Nanobody Replacements Against an Rrf2-Family Transcriptional Regulator

The target is a BadM/Rrf2-family transcriptional regulator from Sporomusaceae, and the binder is a nanobody. Residues are numbered sequentially along each chain.

Target sequence: MQFNQATDYAFRVIIHLAELPEGELANSQAIAEEQNIPIGFLQKIMRSLVKGELVKSYRGVDGGFVLATSAEKISLLDVIEVMEGPLDLQRCLKEESACTKGCNAKCPVHTSLAVIQANFTKALSEVNFAGLVGKYKEER

Starting nanobody, the first parent: EVQLVESGGGLVQAGGSLGLSCSASGLTDPFARMGWYRQAPGKQREFVARIRYTGLTSYADTVKGRFTISRDNAKNTVYLQMNSLKPEDTAVYYCSSTAFDNTEYWGQGTLVTVSS

Structure prediction before any mutation:
């Protein structure tokens, strides 16, 4: 499984916004320059994050972007689902012909992958951006 | 077997308040997402509110500022506090929850009637 490039950049954007001093907004140009993201690509990512309610946009001369909620309420899973949609390892339900033993919908492989997916997605939901920002500070 | 059971529906006057709850049985792990949808007679089912495992909430524009969703992960229970109710909020309210393996569960619904 490999996340698309937009998702990788979205993680950087959320961390950047989580590190802002209280009361400070960030504009797209500043984020693009600091994170080395093409401005057109960043604007698309920001539209997705605003639509997903992870980021709030303010218009006007002092406008910009901030997190829509505290960083402790935003998990890796939340960002991934905004950028990728729901994760699903089980495309094999749609491709039953891949089973040479004629397994039905309760194939042991399918059942094992469902457990792995549940554990994987839960683990992603337990990592929040407040914790990630704290780790960056400790490593500096 | 996982079952979602809604409670708290009923008749209320316009401007009043009503609290809904939905409890899950048959699953001990928390859900990734829990939420509420509603369906008025002759209309399509529409999203009302959703709360994620971390407490991140989303609301339909028509209910923002009036409705509050919350959850208790230990009890696998989701709540919807509905304030400043209007006759157009009259609908059957359905609890919906998504497990971490993306399995979706639905309750049978509870009727909310808001009289003018």

Every structure and every outcome below is computed; no binding has been measured.

1. What happens when Leu56 to Val shortens a side chain in the binder's CDR2?

Result: The replacement is predicted to be strongly deleterious, and the parent stays. In the parent, Leu56 packs against the target's Leu54, Thr69 and Asp78. With Val56 the model no longer places the nanobody with confidence, so the new contacts are unknown. Valine is also greasy but smaller, and may fill this spot less well.

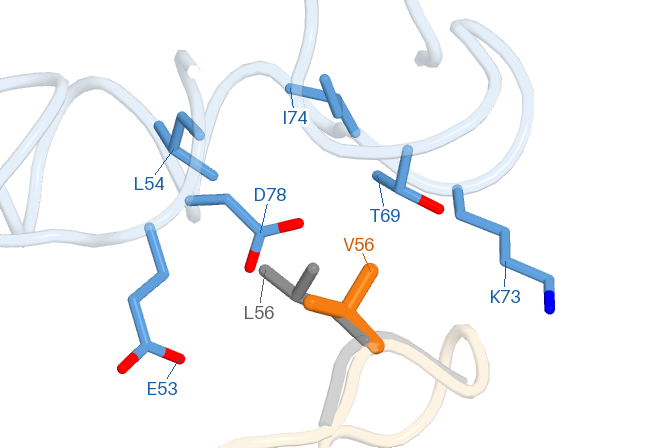
Leu56 to Val, laid onto the earlier design's pose, with the old side chain in gray, the new one in orange and the target's Glu53, Leu54, Thr69, Lys73, Ile74 and Asp78 in blue. In every panel, a dashed line is a polar contact in that particular model; the discussion ignores those that don't recur across predictions.

2. In CDR3, can Phe100 to Leu and Asp101 to Glu be made together?

Result: The design scores far below the parent, which is kept. Phe100 packs on the target's Ala118, Thr121, Lys122 and Ser125, and its backbone hydrogen-bonds to Thr121. Asp101 packs on Ala118 and makes a backbone hydrogen bond to Gln117. No trustworthy pose emerges for the pair. Leucine lacks the aromatic ring, which may matter here, but the two effects cannot be separated.

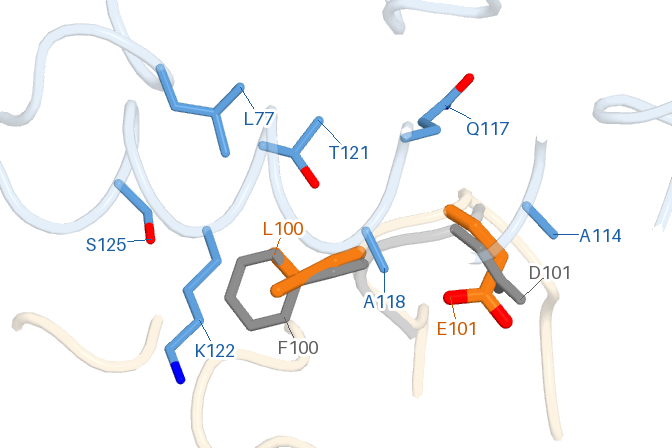
Phe100 to Leu and Asp101 to Glu, near the target's Leu77, Ala114, Gln117, Ala118, Thr121, Lys122 and Ser125.

3. What does Asp29 to Asn, which removes a negative charge from CDR1, do?

Result: A large predicted loss; the parent is unchanged. Asp29 has no steady contact with the target in the parent, and the model is unsure where the Asn29 version sits. The contacts therefore do not explain the drop.

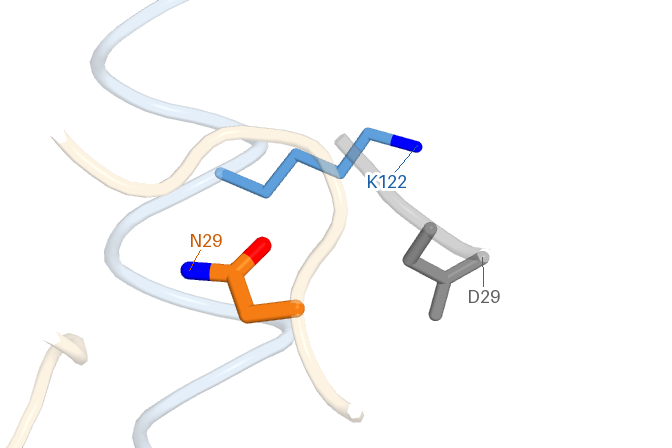
Asp29 to Asn, laid onto the earlier design's pose, with the target's Lys122.

4. How does CDR2 respond to Tyr53 to His, Gly55 to Pro and Tyr59 to Trp?

Result: This triple is predicted to diminish binding severely, so the parent remains. All three original residues touch the target only lightly: Tyr53 near Lys122, Ser125 and Glu126, Gly55 near Lys73, and Tyr59 near Glu53. The new arrangement cannot be modelled confidently. Proline is much more rigid than glycine and may disturb the loop, though no single replacement can be blamed.

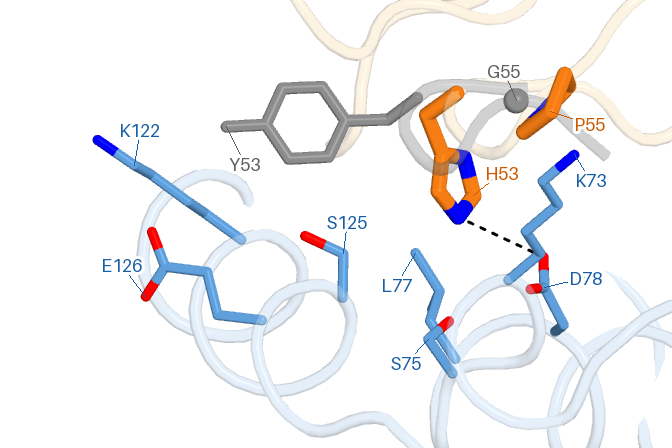
Tyr53 to His and Gly55 to Pro, with the target's Lys73, Ser75, Leu77, Asp78, Lys122, Ser125 and Glu126.

5. Can Thr54 to Ile, Leu56 to Val and Asp101 to Gly improve the parent together?

Result: They are predicted to be strongly deleterious, and none is carried forward. The Thr54 side chain hydrogen-bonds to the backbone of the target's Lys73 and to Asp78, and also packs on Lys73. Isoleucine cannot make such side-chain hydrogen bonds, which may contribute. Leu56 and Asp101 give up their own packing residues too, and the resulting pose is uncertain.

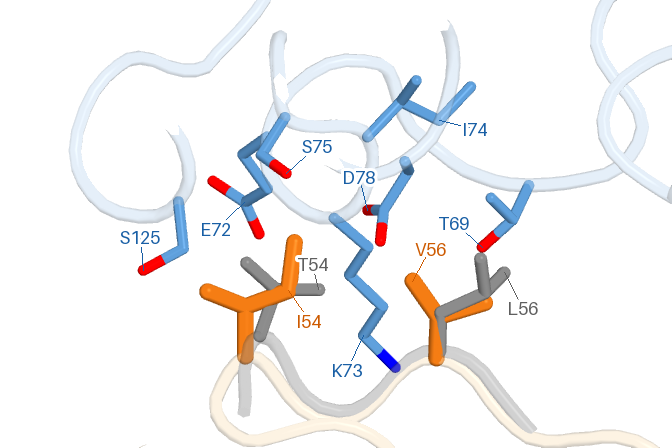
Thr54 to Ile and Leu56 to Val, laid onto the earlier design's pose, with the target's Thr69, Glu72, Lys73, Ile74, Ser75, Asp78 and Ser125.

6. What if Thr54 to Val is paired with a larger side chain, Leu56 to Phe?

Result: The pair scores far below the parent, which stays in place. Valine is close to threonine in size but has no hydroxyl, so the side-chain hydrogen bonds to Lys73 and Asp78 cannot form. Phe56 brings an aromatic ring to the place where Leu56 packs on Leu54, Thr69 and Asp78. The model settles on no reliable pose, and either replacement could be responsible.

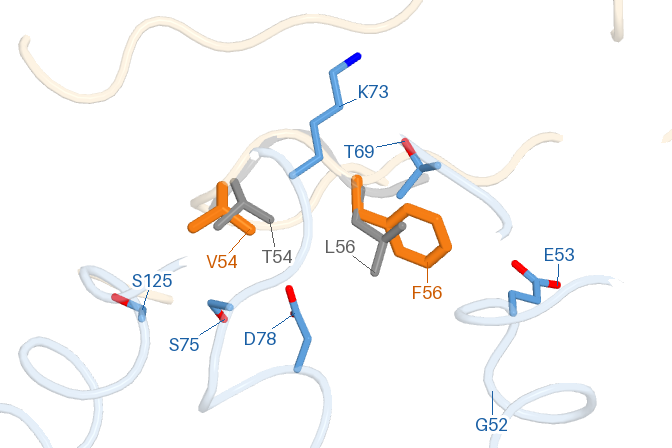
Thr54 to Val and Leu56 to Phe, with the target's Gly52, Glu53, Thr69, Lys73, Ser75, Asp78 and Ser125.

7. Does the parent tolerate Arg33 to Asn in CDR1 with Phe100 to His and Asp101 to Val in CDR3?

Result: No; a large loss is predicted, and the parent is kept. Arg33 forms a salt bridge with the target's Glu81, which uncharged asparagine cannot replace. Phe100 and Asp101 supply the CDR3 contacts around Gln117 to Ser125. With all three changed, the placement is no longer dependable, and the shares of the loss are unknown.

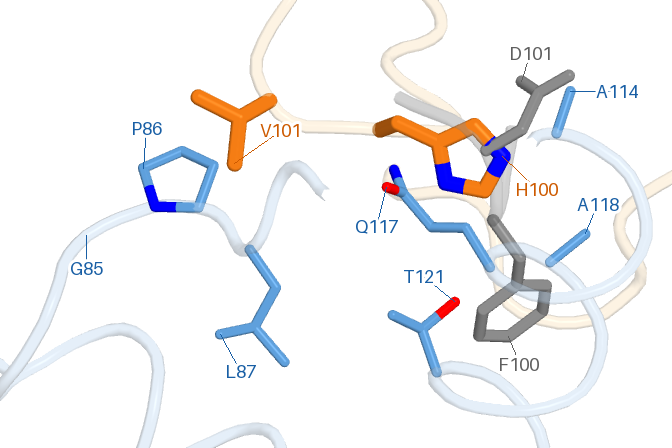
Phe100 to His and Asp101 to Val, laid onto the earlier design's pose, with the target's Gly85, Pro86, Leu87, Ala114, Gln117, Ala118 and Thr121.

8. What do Pro30 to Leu, Thr54 to Ser and Phe100 to Leu do as a set?

Result: The set is predicted to be strongly deleterious, and the parent does not change. Pro30 only grazes the target's Lys122, whereas Thr54 and Phe100 both make fuller contacts. Serine keeps the hydroxyl of Thr54, so losing that group cannot be the whole story. Phe100 to Leu again removes an aromatic ring, a possible factor, but the model offers no firm pose to check.

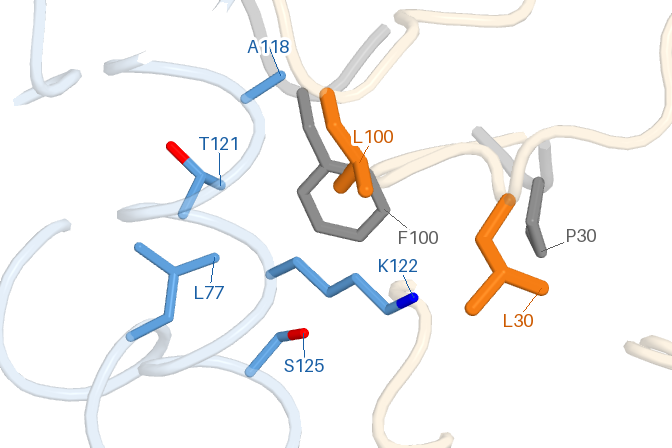
Pro30 to Leu and Phe100 to Leu, with the target's Leu77, Ala118, Thr121, Lys122 and Ser125.

9. What does Thr57 to Glu, which adds a negative charge to CDR2, do on its own?

Result: It is predicted to be neutral, and the parent is retained. Thr57 lightly touches the target's Glu53; Glu57 touches both Glu53 and Lys73. Being near one like and one opposite charge may roughly balance out. Elsewhere, the backbone hydrogen bond from Asp101 to Gln117 disappears.

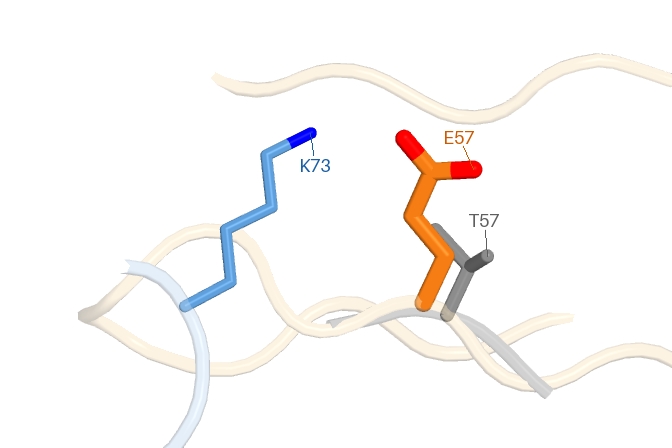
Thr57 to Glu, with the target's Lys73.

10. Could Gly55 to Ile, Leu56 to Arg and Phe100 to Leu work together?

Result: The combination scores far below the parent, which is kept. Leu56 packs on Leu54, Thr69 and Asp78, and Arg56 would put a charged side chain beside that greasy leucine, a plausible cost. Gly55 meets Lys73 only lightly, while Phe100 packs broadly. The model finds no convincing pose, and the loss cannot be assigned to one position.

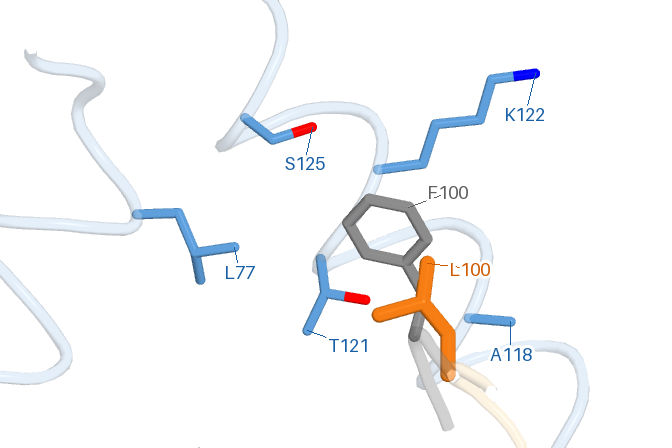
Phe100 to Leu, with the target's Leu77, Ala118, Thr121, Lys122 and Ser125.

11. What if Arg52 to Lys accompanies Thr57 to Glu?

Result: The pair is predicted to be beneficial and becomes the new parent. Lys52 keeps the salt bridges that Arg52 makes with the target's Asp78 and Glu81, as its positive charge allows. Glu57 again lies lightly against Glu53 and Lys73. Since Glu57 alone is neutral, the gain seems to depend on Lys52 or on the pairing, but the listed contacts do not show why.

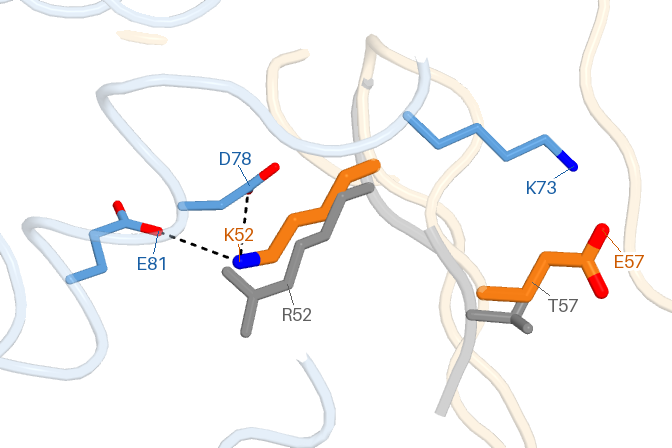
Arg52 to Lys and Thr57 to Glu, with the target's Lys73, Asp78 and Glu81.

12. With Glu57 kept, what do Asp29 to Asn, Lys52 to Arg and Thr54 to Ala do?

Result: This design scores above the parent and replaces it. Arg52 keeps its salt bridge with Glu81 but not the one with Asp78. Ala54 loses the hydrogen bonds of Thr54 yet still packs on Lys73. Asn29, like Asp29, lightly touches Lys122. Tyr53 now packs on Ser125, and the backbone of Leu56 hydrogen-bonds to that of Lys73, though Leu56 no longer packs on Thr69. Alanine's smaller size may allow this resettling; the three contributions remain unseparated.

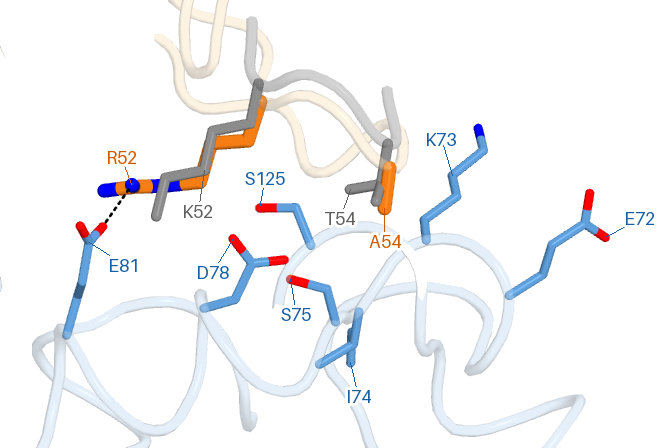
Lys52 to Arg and Thr54 to Ala, with the target's Glu72, Lys73, Ile74, Ser75, Asp78, Glu81 and Ser125.

13. What does Pro30 to Gly change in CDR1?

Result: This single replacement is predicted to boost binding, and it is carried forward in the new parent. Pro30 only brushes Lys122, and Gly30 makes no steady contact itself. Its neighbour benefits: Asn29 gains a hydrogen bond to the target's Asn119 and a backbone hydrogen bond to Lys122. Glycine is smaller and more flexible than proline, which may let Asn29 settle.

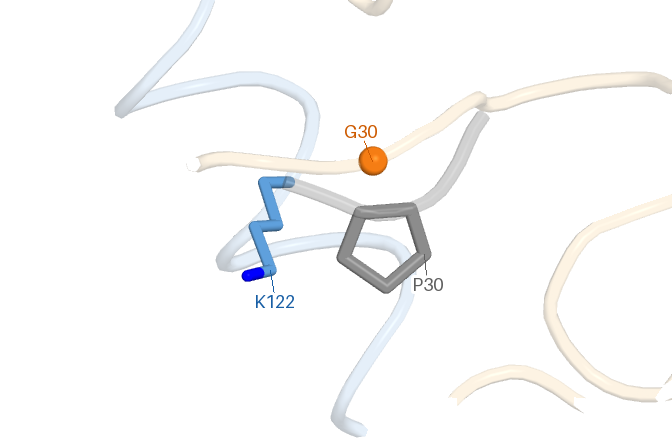
Pro30 to Gly, with the target's Lys122.

14. Do Tyr53 to Met, Ala54 to Val and Asp101 to Phe add useful greasy surface?

Result: A large loss is predicted, and the parent stands. Met53 still packs on Ser125 but not on Glu126. Val54 packs on Ser75 as well as Lys73, and Phe101 packs on Ala114, where Asp101 makes only light contacts with Ala114, Gln117 and Ala118. Packing is partly kept or even extended, so these contacts do not account for the drop.

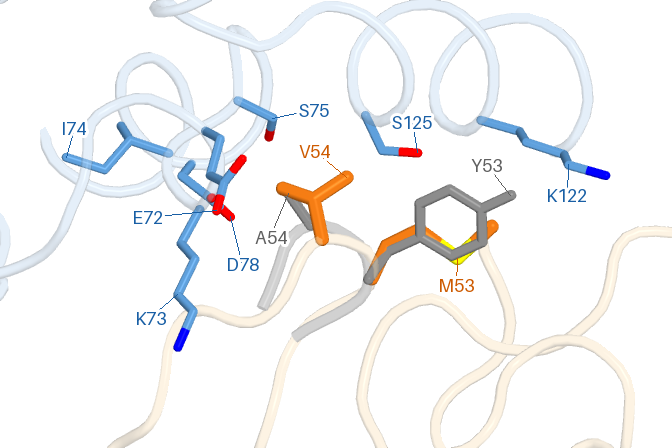
Tyr53 to Met and Ala54 to Val, with the target's Glu72, Lys73, Ile74, Ser75, Asp78, Lys122 and Ser125.

15. What happens with Ser58 to Gly and Phe100 to Tyr?

Result: The pair is predicted to be deleterious, and the parent is kept. Ser58 hydrogen-bonds to the target's Glu53, and Gly58 has no side chain to do so, a likely cost. Tyr100 keeps the packing and backbone hydrogen bond of Phe100, and adds packing on Leu77 and a hydrogen bond to Ser125. Those additions do not rescue the pair.

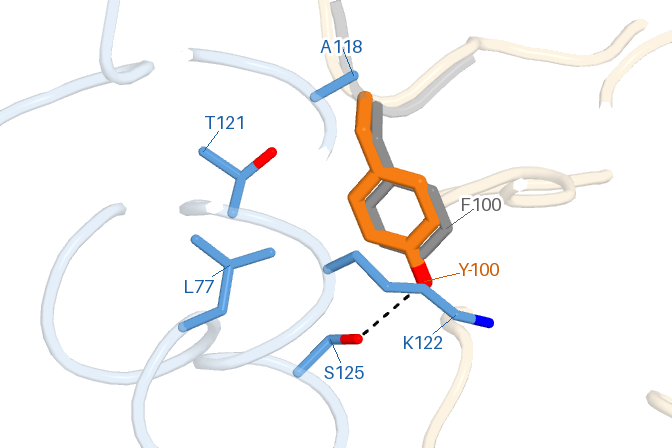
Phe100 to Tyr, with the target's Leu77, Ala118, Thr121, Lys122 and Ser125.

16. How does CDR1 take Thr28 to Glu with Arg33 to Asn?

Result: The change is predicted to be neutral, so the parent is not replaced. Asn33 loses the salt bridge to Glu81, while Arg52 gains one with Asp78, which may compensate. Glu28 stays in light contact with Lys122, as Thr28 does.

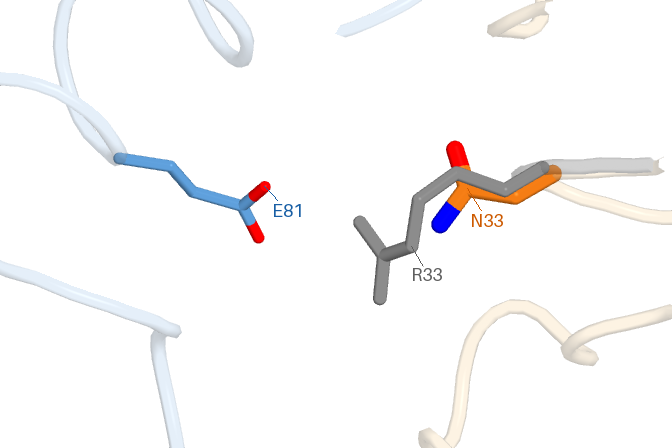
Arg33 to Asn, with the target's Glu81.

17. Does Thr103 to Arg, a new positive charge in CDR3, matter?

Result: The design scores about level with the parent, which remains. Neither Thr103 nor Arg103 makes a steady contact with the target, in keeping with the small effect.

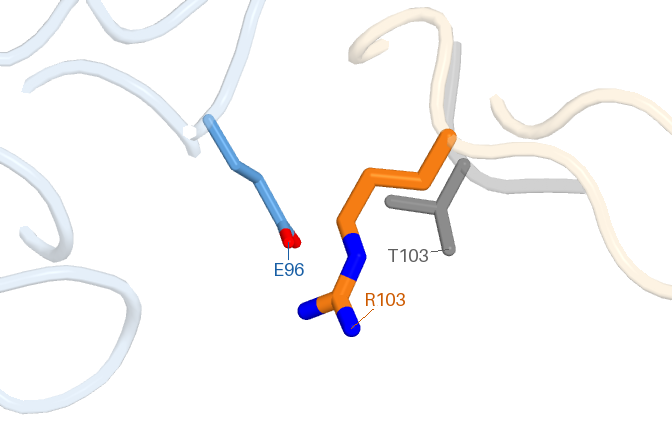
Thr103 to Arg, with the target's Glu96.

18. Can Tyr53 to Glu, Glu57 to His and Phe100 to Val replace three contact residues?

Result: They are predicted to diminish binding greatly, and the parent is retained. Tyr53 packs on Ser125 and Glu126, Glu57 forms a salt bridge with Lys73, and Phe100 packs on Ala118, Thr121, Lys122 and Ser125. Glu53 would bring negative charge close to Glu126, a possible source of repulsion. The pose is too uncertain to apportion the loss.

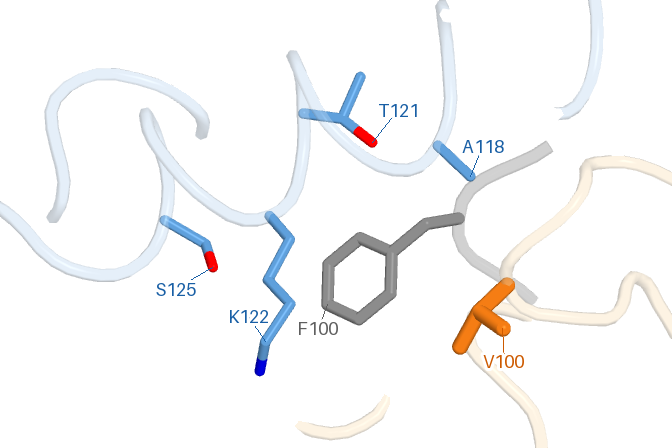
Phe100 to Val, with the target's Ala118, Thr121, Lys122 and Ser125.

The best design overall is the one from trial 13. It carries Asn29, Gly30, Ala54 and Glu57, has Arg52 as at the start, and scores far above the starting design by prediction.

Final nanobody: EVQLVESGGGLVQAGGSLGLSCSASGLTNGFARMGWYRQAPGKQREFVARIRYAGLESYADTVKGRFTISRDNAKNTVYLQMNSLKPEDTAVYYCSSTAFDNTEYWGQGTLVTVSS

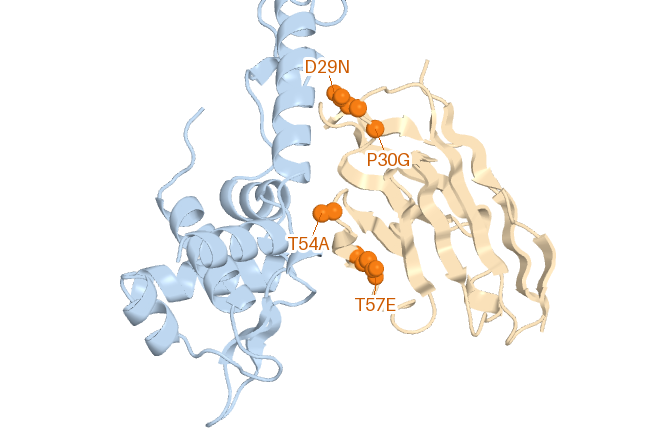
The whole final complex, with the target in pale blue, the binder in pale orange and the side chains that differ from the start as orange spheres.

What does this target want from a binder? The predictions favor Phe100 against the patch from Ala118 to Ser125. Leucine, histidine, valine and tyrosine all appear there in losing designs, though always alongside other replacements. Leu56 suits the spot beside Leu54 and Asp78: valine loses on its own, and phenylalanine and arginine lose in company.

Charge matters around Lys73, Asp78 and Glu81. A positive side chain at position 52 and a negative one at 57 fit this surface, although Glu57 alone is neutral. Arg33 pairs with Glu81, but its loss can be tolerated in at least one setting. Ser58 offers a hydrogen bond to Glu53, and Tyr53 packs by Ser125 and Glu126; replacements at both are found only in losing combinations.

Small residues serve at 54 and 30, where alanine and glycine belong to the best design. Asn29 shows that context counts: it is deleterious alone in the starting design, yet part of a later gain. The predictions advise against trimming Leu56, and counsel caution about replacing Phe100 or Asp101 or stacking several changes on contact residues at once.